# Designing a minibinder against ClpS

The target is the ATP-dependent Clp protease adapter protein ClpS, from Alphaproteobacteria.

Target sequence: MVNLDEYFPMYFNEKITMSEDENIDVSLATKATPKTKKPKMYKVILLNDDYTPMEFVVHILERYFGTTGSQAYELMMLVHQKGLAVVGVFSHDIAETKVMQVTELAQKHQHPLQCTMEKE

Starting binder, 73 residues: MRFQVVERLLDIASRGDREALRRYVEEVAALEYSDAVMRVIRIPIEGMDLPEDIRRKLKEILRMLEEAKAALQ

The two are predicted to dock like this:
Amino acid sequence: MVNLDEYFPMYFNEKITMSEDENIDVSLATKATPKTKKPKMYKVILLNDDYTPMEFVVHILERYFGTTGSQAYELMMLVHQKGLAVVGVFSHDIAETKVMQVTELAQKHQHPLQCTMEKE
Amino acid sequence: MRFQVVERLLDIASRGDREALRRYVEEVAALEYSDAVMRVIRIPIEGMDLPEDIRRKLKEILRMLEEAKAALQ
């Protein structure tokens, strides 16, 4: 059986930084320009586990976190290799909605994927 | 986590049971996330140094998935 993880490390290392920049862009100047206070922002975090299919995680990232296919793949690999990764940064209520959406879809498909949030 | 769906497809293909492969391809094509599965297959075909027998199997699996998805239309 071929373990695809051994074929992807070099590709992964080159592209990590691009994914984080794209996620951060959503949270800044367009929403915070009321010229008073920035809302508190929350990191949404996916955790690695031994059972959730990587293909499902790519789907989650594309559907809920605004990444494209290659970018979603790269972010999934980051979760796998580091044990967890920030997959988006949002205001409090949006971050809660994302955590709920991921958790519900994972449960529907009987995957133990965990998603949490914390202040940035 | 692992590429469970893709690894299962390769495992079945490597055993040579063509009916089992066709049946599992049809199940995979019907998944809500079948497009993500196909994307995961395309990346190593195009961008990695794979053993040639593995590359050929992935290309065949991808073609079978494309056909099975078209048949669901």

Every structure and outcome here was computed, and none has been confirmed by experiment.

## The N-terminal loop and third helix

The first candidate combined F3→Y, E32→D and A36→D, and the predicted verdict on binding was unfavorable. In the parent sequence, F3 sat in the N-terminal loop against the target's F8, M54, E55, Y73 and M76. E32, in a later loop, formed a salt bridge with target R63, while A36 on the third helix touched target V58 and H59. The candidate had no reliable pose, though a shortened reach toward R63 or a new charge beside V58 could have hurt.

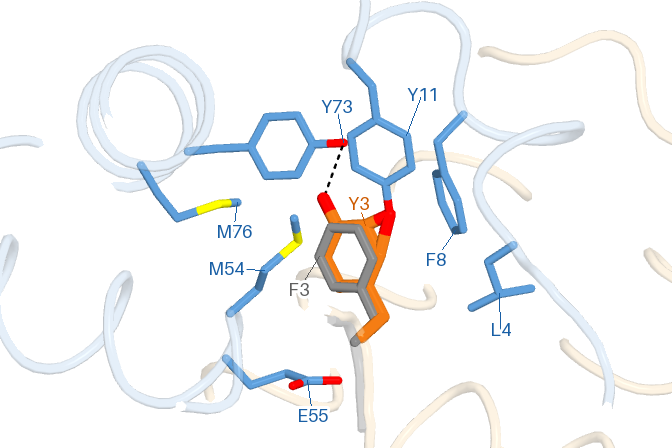
F3→Y near the target's F8, M54, Y73 and M76, with the old side chain gray, the new one orange and target residues blue. Dashes in these pictures mark polar contacts in a single prediction; the text counts only contacts that most of the models share.

For F3→I with A36→M, the computation gave weaker binding. Again the binder could not be placed with confidence. Isoleucine may have filled the aromatic ring's site poorly, or methionine may have crowded target H59.

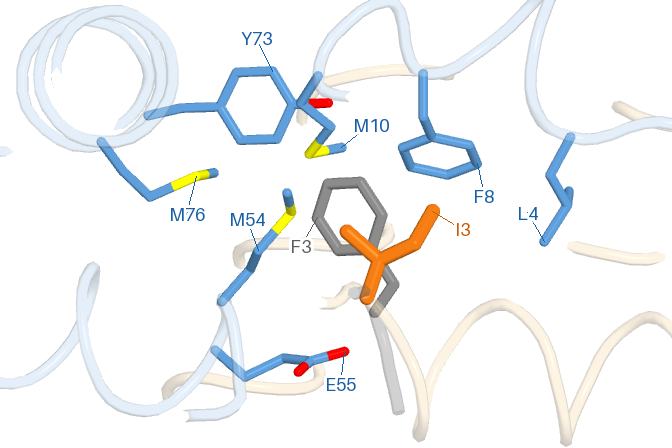
F3→I among the target's F8, M54, Y73 and M76.

In the V5→Y and V40→I variant, the modelled interaction was strengthened. On the first helix, Y5 kept valine's backbone hydrogen bond to target E55 and added packing against P53. On the third, I40 reached target V58 as well as E55. The binder's Y33 gained a hydrogen bond to target H111, although Q4 lost its bond to the target's Y51 backbone and A36 left V58. The larger side chains probably covered more nonpolar surface, and this pair became part of the parent sequence.

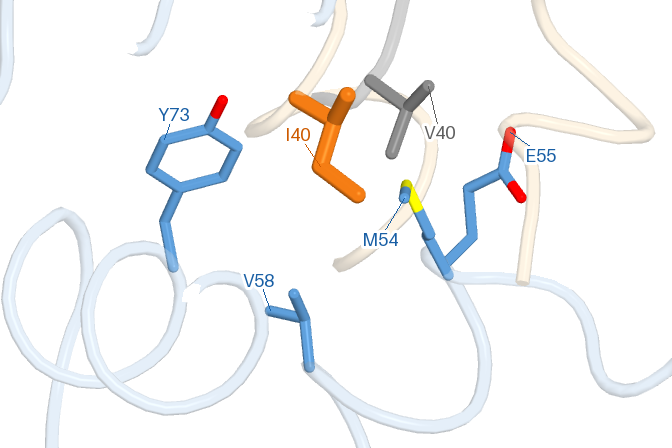
V40→I beside the target's E55, V58 and Y73.

## Around the target's D49 and P53

Following M1→H, E7→N and Y33→T, the complex was predicted to be much less stable. The binder's M1 had nestled against target N48, M54, V57 and V79, with its backbone bonded to N48 and D49. Y33 had lain against target E55, F56, H59 and H109. No dependable pose emerged. Giving up those side chains plausibly outweighed any relief from removing E7's charge near target D5.

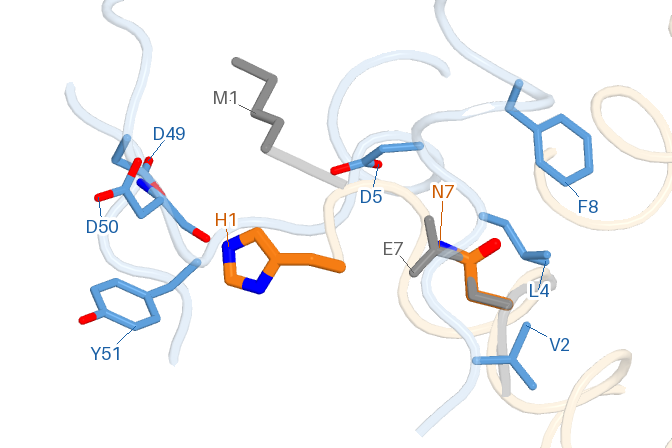
M1→H and E7→N, laid onto the parent's pose, near the target's L4, D5, D49 and Y51.

With Q4→K, Y5→I and G47→H, the binding prediction was unfavorable. Q4 and Y5 had both touched target P53 and offered backbone hydrogen bonds to E55, while G47, ending the third helix, only grazed target Y11. The new arrangement was uncertain, but a β-branched residue at position 5 may have given back the packing that tyrosine had added.

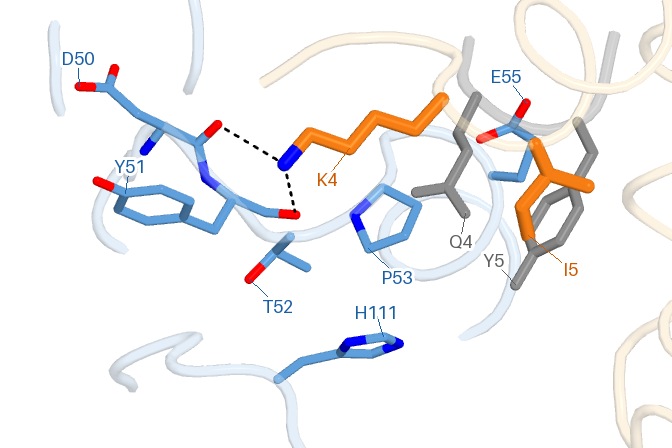
Q4→K and Y5→I near the target's Y51, P53 and E55.

Computed binding for M1→K with F3→L was far weaker, and no convincing pose was found. Both original residues had packed against target M54. Lysine would bring a charge into methionine's largely nonpolar site, and leucine offers less surface than phenylalanine, so either could have been responsible.

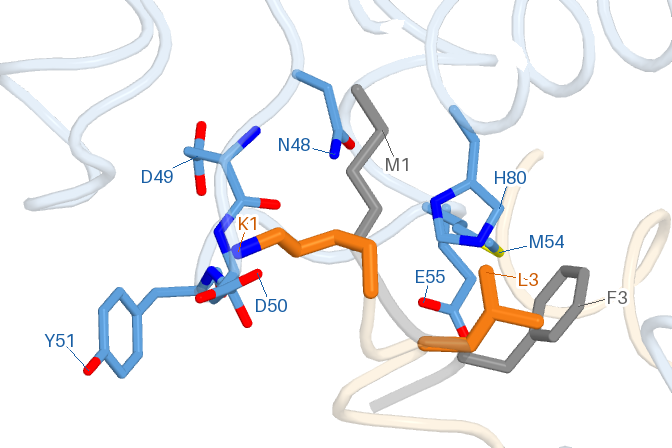
M1→K and F3→L, laid onto the parent's pose, around the target's N48, D49, M54 and H80.

In the L10→A, R39→Q and M48→F variant, the predicted interaction was greatly weakened. L10, on the first helix, had touched target L4, and the loop residue M48 had brushed target Y11. R39, on the third helix, had formed a salt bridge with target E62, which neutral glutamine cannot replace. That is one possible cause, though the candidate lacked a trustworthy pose.

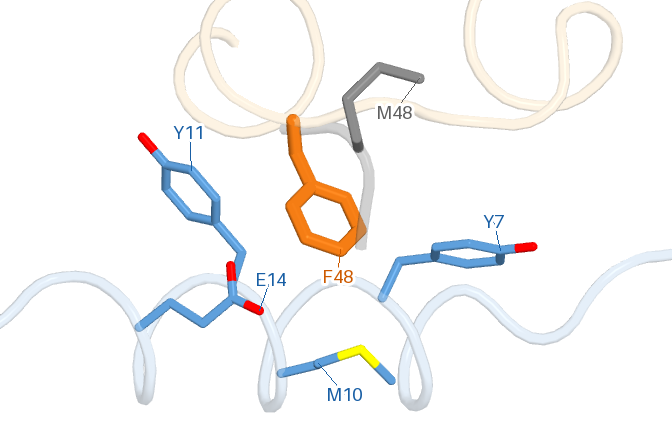
M48→F near the target's Y7, M10 and Y11.

After M1→T and Y33→H, the modelled complex was far less stable, with no well-defined placement. Threonine lacks methionine's reach toward target V57 and V79, and histidine is smaller and more polar than the tyrosine beside target F56. These positions had again changed together, so their effects could not be separated.

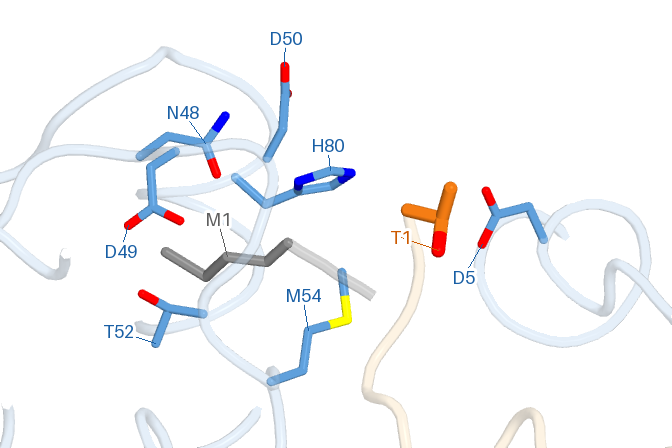
M1→T, laid onto the parent's pose, near the target's N48, D49, M54 and H80.

## The surface from H59 to Y73

For R15→A, V37→T and I43→V, the predicted verdict was strongly unfavorable. R15 had no lasting target contact. On the third helix, V37 had rested on target E55, and I43 on target F12 and Y73. These swaps may have thinned the helix's nonpolar face, but without a credible pose the size of the drop remained unexplained.

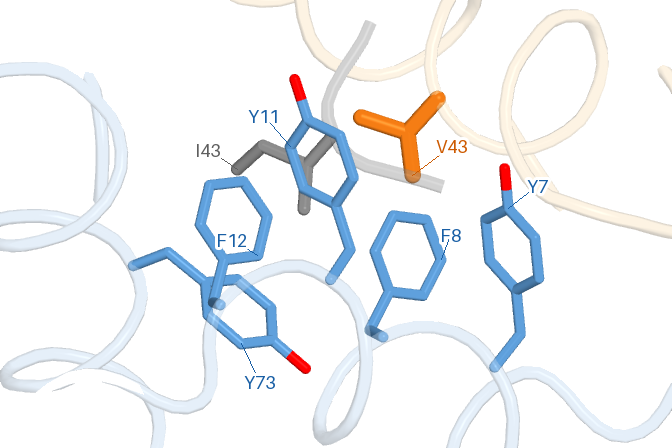
I43→V near the target's F8, F12 and Y73.

The calculation for Y33→Q with A36→N gave weaker binding. Of tyrosine's target partners, Q33 kept only H59, losing E55, F56, H109 and H111. N36 added a hydrogen bond to target H59 and contact with V58, and the binder's M1 and Q4 gained bonds to target H80 and Y51. Those polar gains apparently could not make up for the ring's broad coverage.

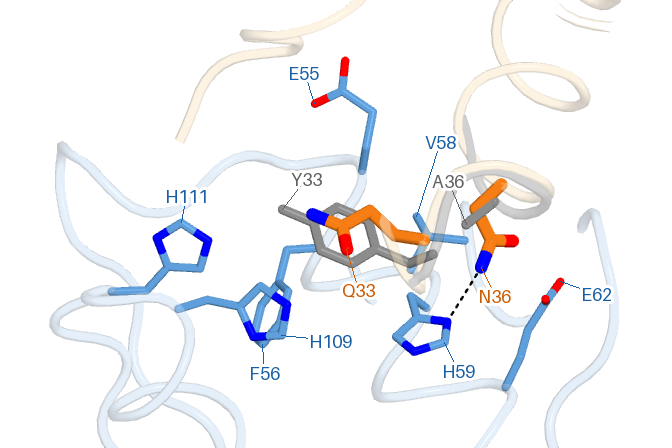
Y33→Q and A36→N around the target's F56, V58, H59 and H109.

In the F3→Y and R15→K variant, the computed interaction was weakened. Position 15 made no consistent target contact with either residue. Y3 formed a hydrogen bond to target Y73 and stayed against M54, but lost F8, E55 and M76. The hydroxyl likely shifted the ring out of a site better suited to phenylalanine.

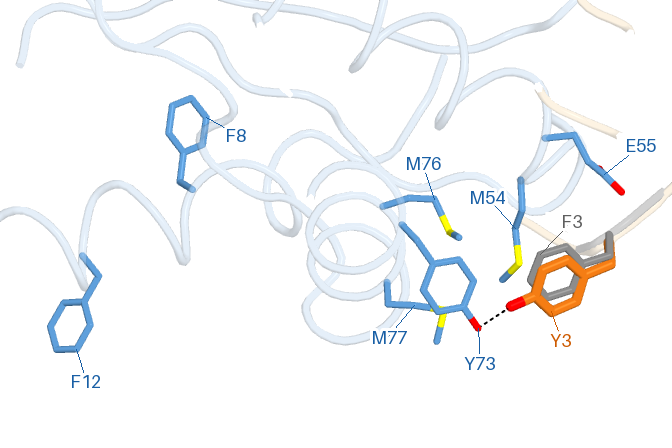
F3→Y among the target's F8, M54, Y73 and M76.

Following R2→L, Y5→L and D11→S, the complex was expected to be much less stable. R2 had made a backbone-to-backbone hydrogen bond with target M54, Y5 had covered target P53, and D11 had touched the target's own M1. Leucine could in principle keep that backbone bond, so lost ring packing or altered charge may have mattered, but the pose was too uncertain to tell.

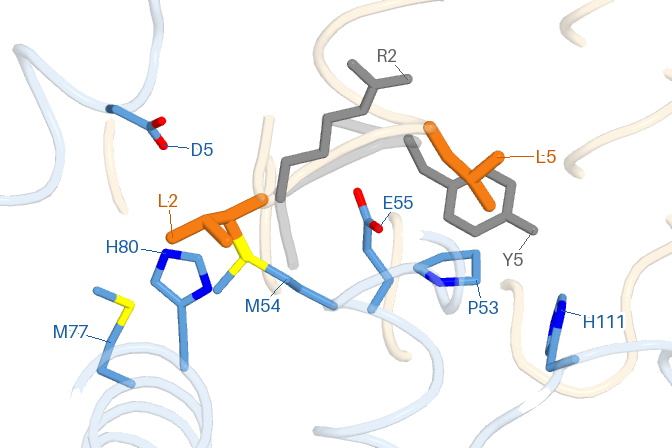
R2→L and Y5→L near the target's P53, M54 and E55.

Looking at R2→W with A36→S, the binding forecast was unfavorable. W2 preserved the backbone bond to target M54 and added packing on Y51. S36 hydrogen-bonded to target H59 and E62, which alanine's side chain cannot do, while the binder's Y33 lost its bond to H111. With so much gained, the contacts did not readily explain the decline.

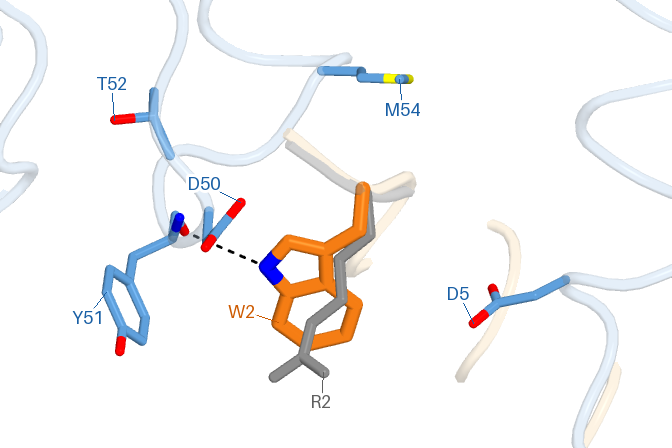
R2→W near the target's D50, Y51 and M54.

Computed for R23→E with A36→S, binding was far tighter. Position 23, on the second helix, had no persistent target contact before or after. S36 kept alanine's packing on target H59 and added a hydrogen bond to it. The binder's M1 and Q4 gained bonds to target H80 and Y51, and E7 no longer sat near the like charge of target D5, though D11 and V37 lost their packing.

Serine seems a good fit beside histidine, but it had also appeared in the preceding, weaker candidate, so it cannot take sole credit. Both swaps joined the parent sequence.

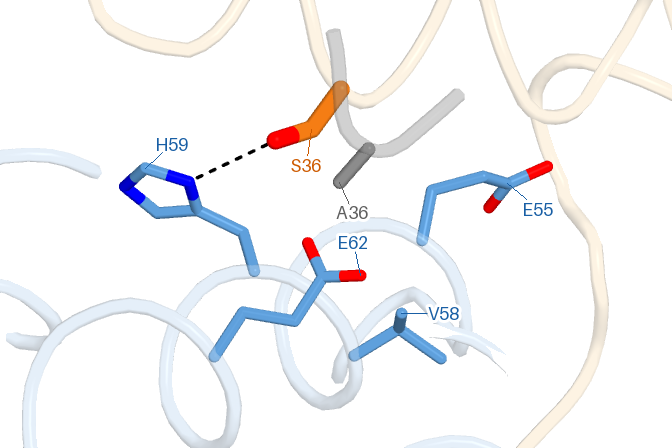
A36→S beside the target's V58, H59 and E62.

## The Y51 backbone and the Y73 ring

In the Q4→K and P44→Q variant, the modelled interaction was sharply weakened. On the third helix, Q44 traded proline's packing on target F8 for a hydrogen bond to Y73. K4 lost glutamine's bond to the target's Y51 backbone. The binder's M1, Y5 and Y33 also lost contact with target H80, P53 and H111, respectively. S36 and V37 gained contacts with target E62 and E55, but lysine may have unsettled the binder's N-terminal segment.

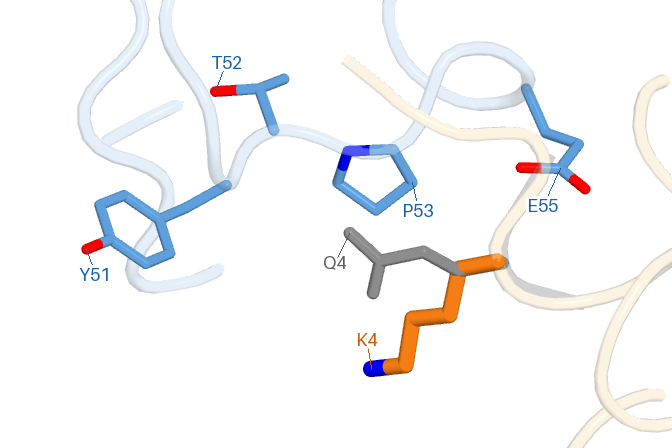
Q4→K near the target's Y51, P53 and E55.

Following P44→Q, G47→M and I54→E, the predicted complex was far more stable. Q44 both hydrogen-bonded to and packed against target Y73. M47 gave up glycine's backbone bond to target Y11 and only skimmed S70, while binder position 54, on the fourth helix, stayed clear of the target. The binder's M1 gained a backbone bond to target N48, and E32 and Y33 gained packing on H109 and E55, though Y33's bond to H111 disappeared.

Replacing proline and glycine may also have steadied the helix. No swap was isolated, but Q44's presence here casts more suspicion on K4 in the previous candidate. All three swaps were kept.

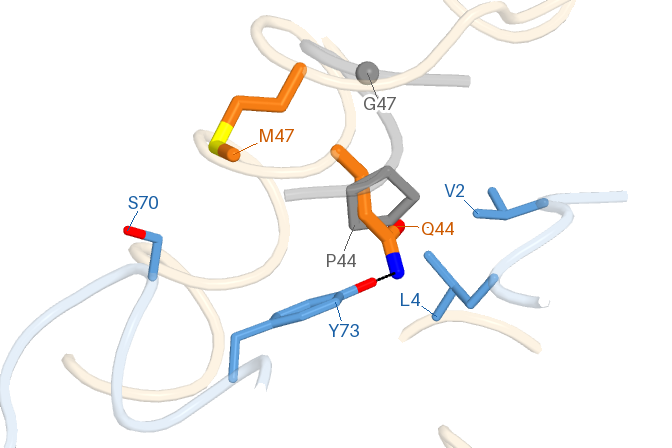
P44→Q and G47→M near the target's S70 and Y73, with the old binder laid onto the new pose.

## What ClpS wants from a binder

That last candidate was the best overall, with a confidently modelled interface and far stronger predicted binding than the start. It carried V5→Y, R23→E, A36→S, V40→I, P44→Q, G47→M and I54→E.

Final sequence: MRFQYVERLLDIASRGDREALREYVEEVAALEYSDSVMRIIRIQIEMMDLPEDERRKLKEILRMLEEAKAALQ

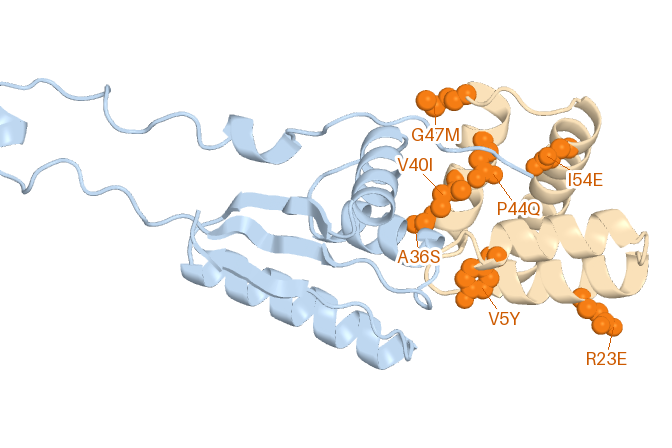
The final complex, with the target pale blue, the binder pale orange and side chains that differ from the start as orange spheres.

The predictions favor a hydrophobic N-terminus held by backbone hydrogen bonds. Binder M1 lies against target M54, V57 and H80, and F3 against M54, Y73, M76 and M77. The backbone of binder residues 1 and 2 bonds to target N48, D49 and M54, and that of residues 4 to 6 to E55. Q4's amide reaches the target's Y51 backbone, and Y5's ring covers P53.

Farther along, they favor an aromatic at position 33 against target F56 and H59, an acid at 32 facing R63 and K108, and a base at 39 facing E62. The third helix works best in these models with a small hydroxyl at 36 for target H59 and E62, nonpolar side chains at 37, 40 and 43, and an amide at 44 for Y73.

They argue against replacing M1, F3 or Y33, putting lysine at 4, or trading away R2 or Y5's ring, although every such swap was tested alongside others. Above all, avoid giving up broad packing for an extra hydrogen bond, a trade that accompanied weaker predicted binding at both positions 3 and 33.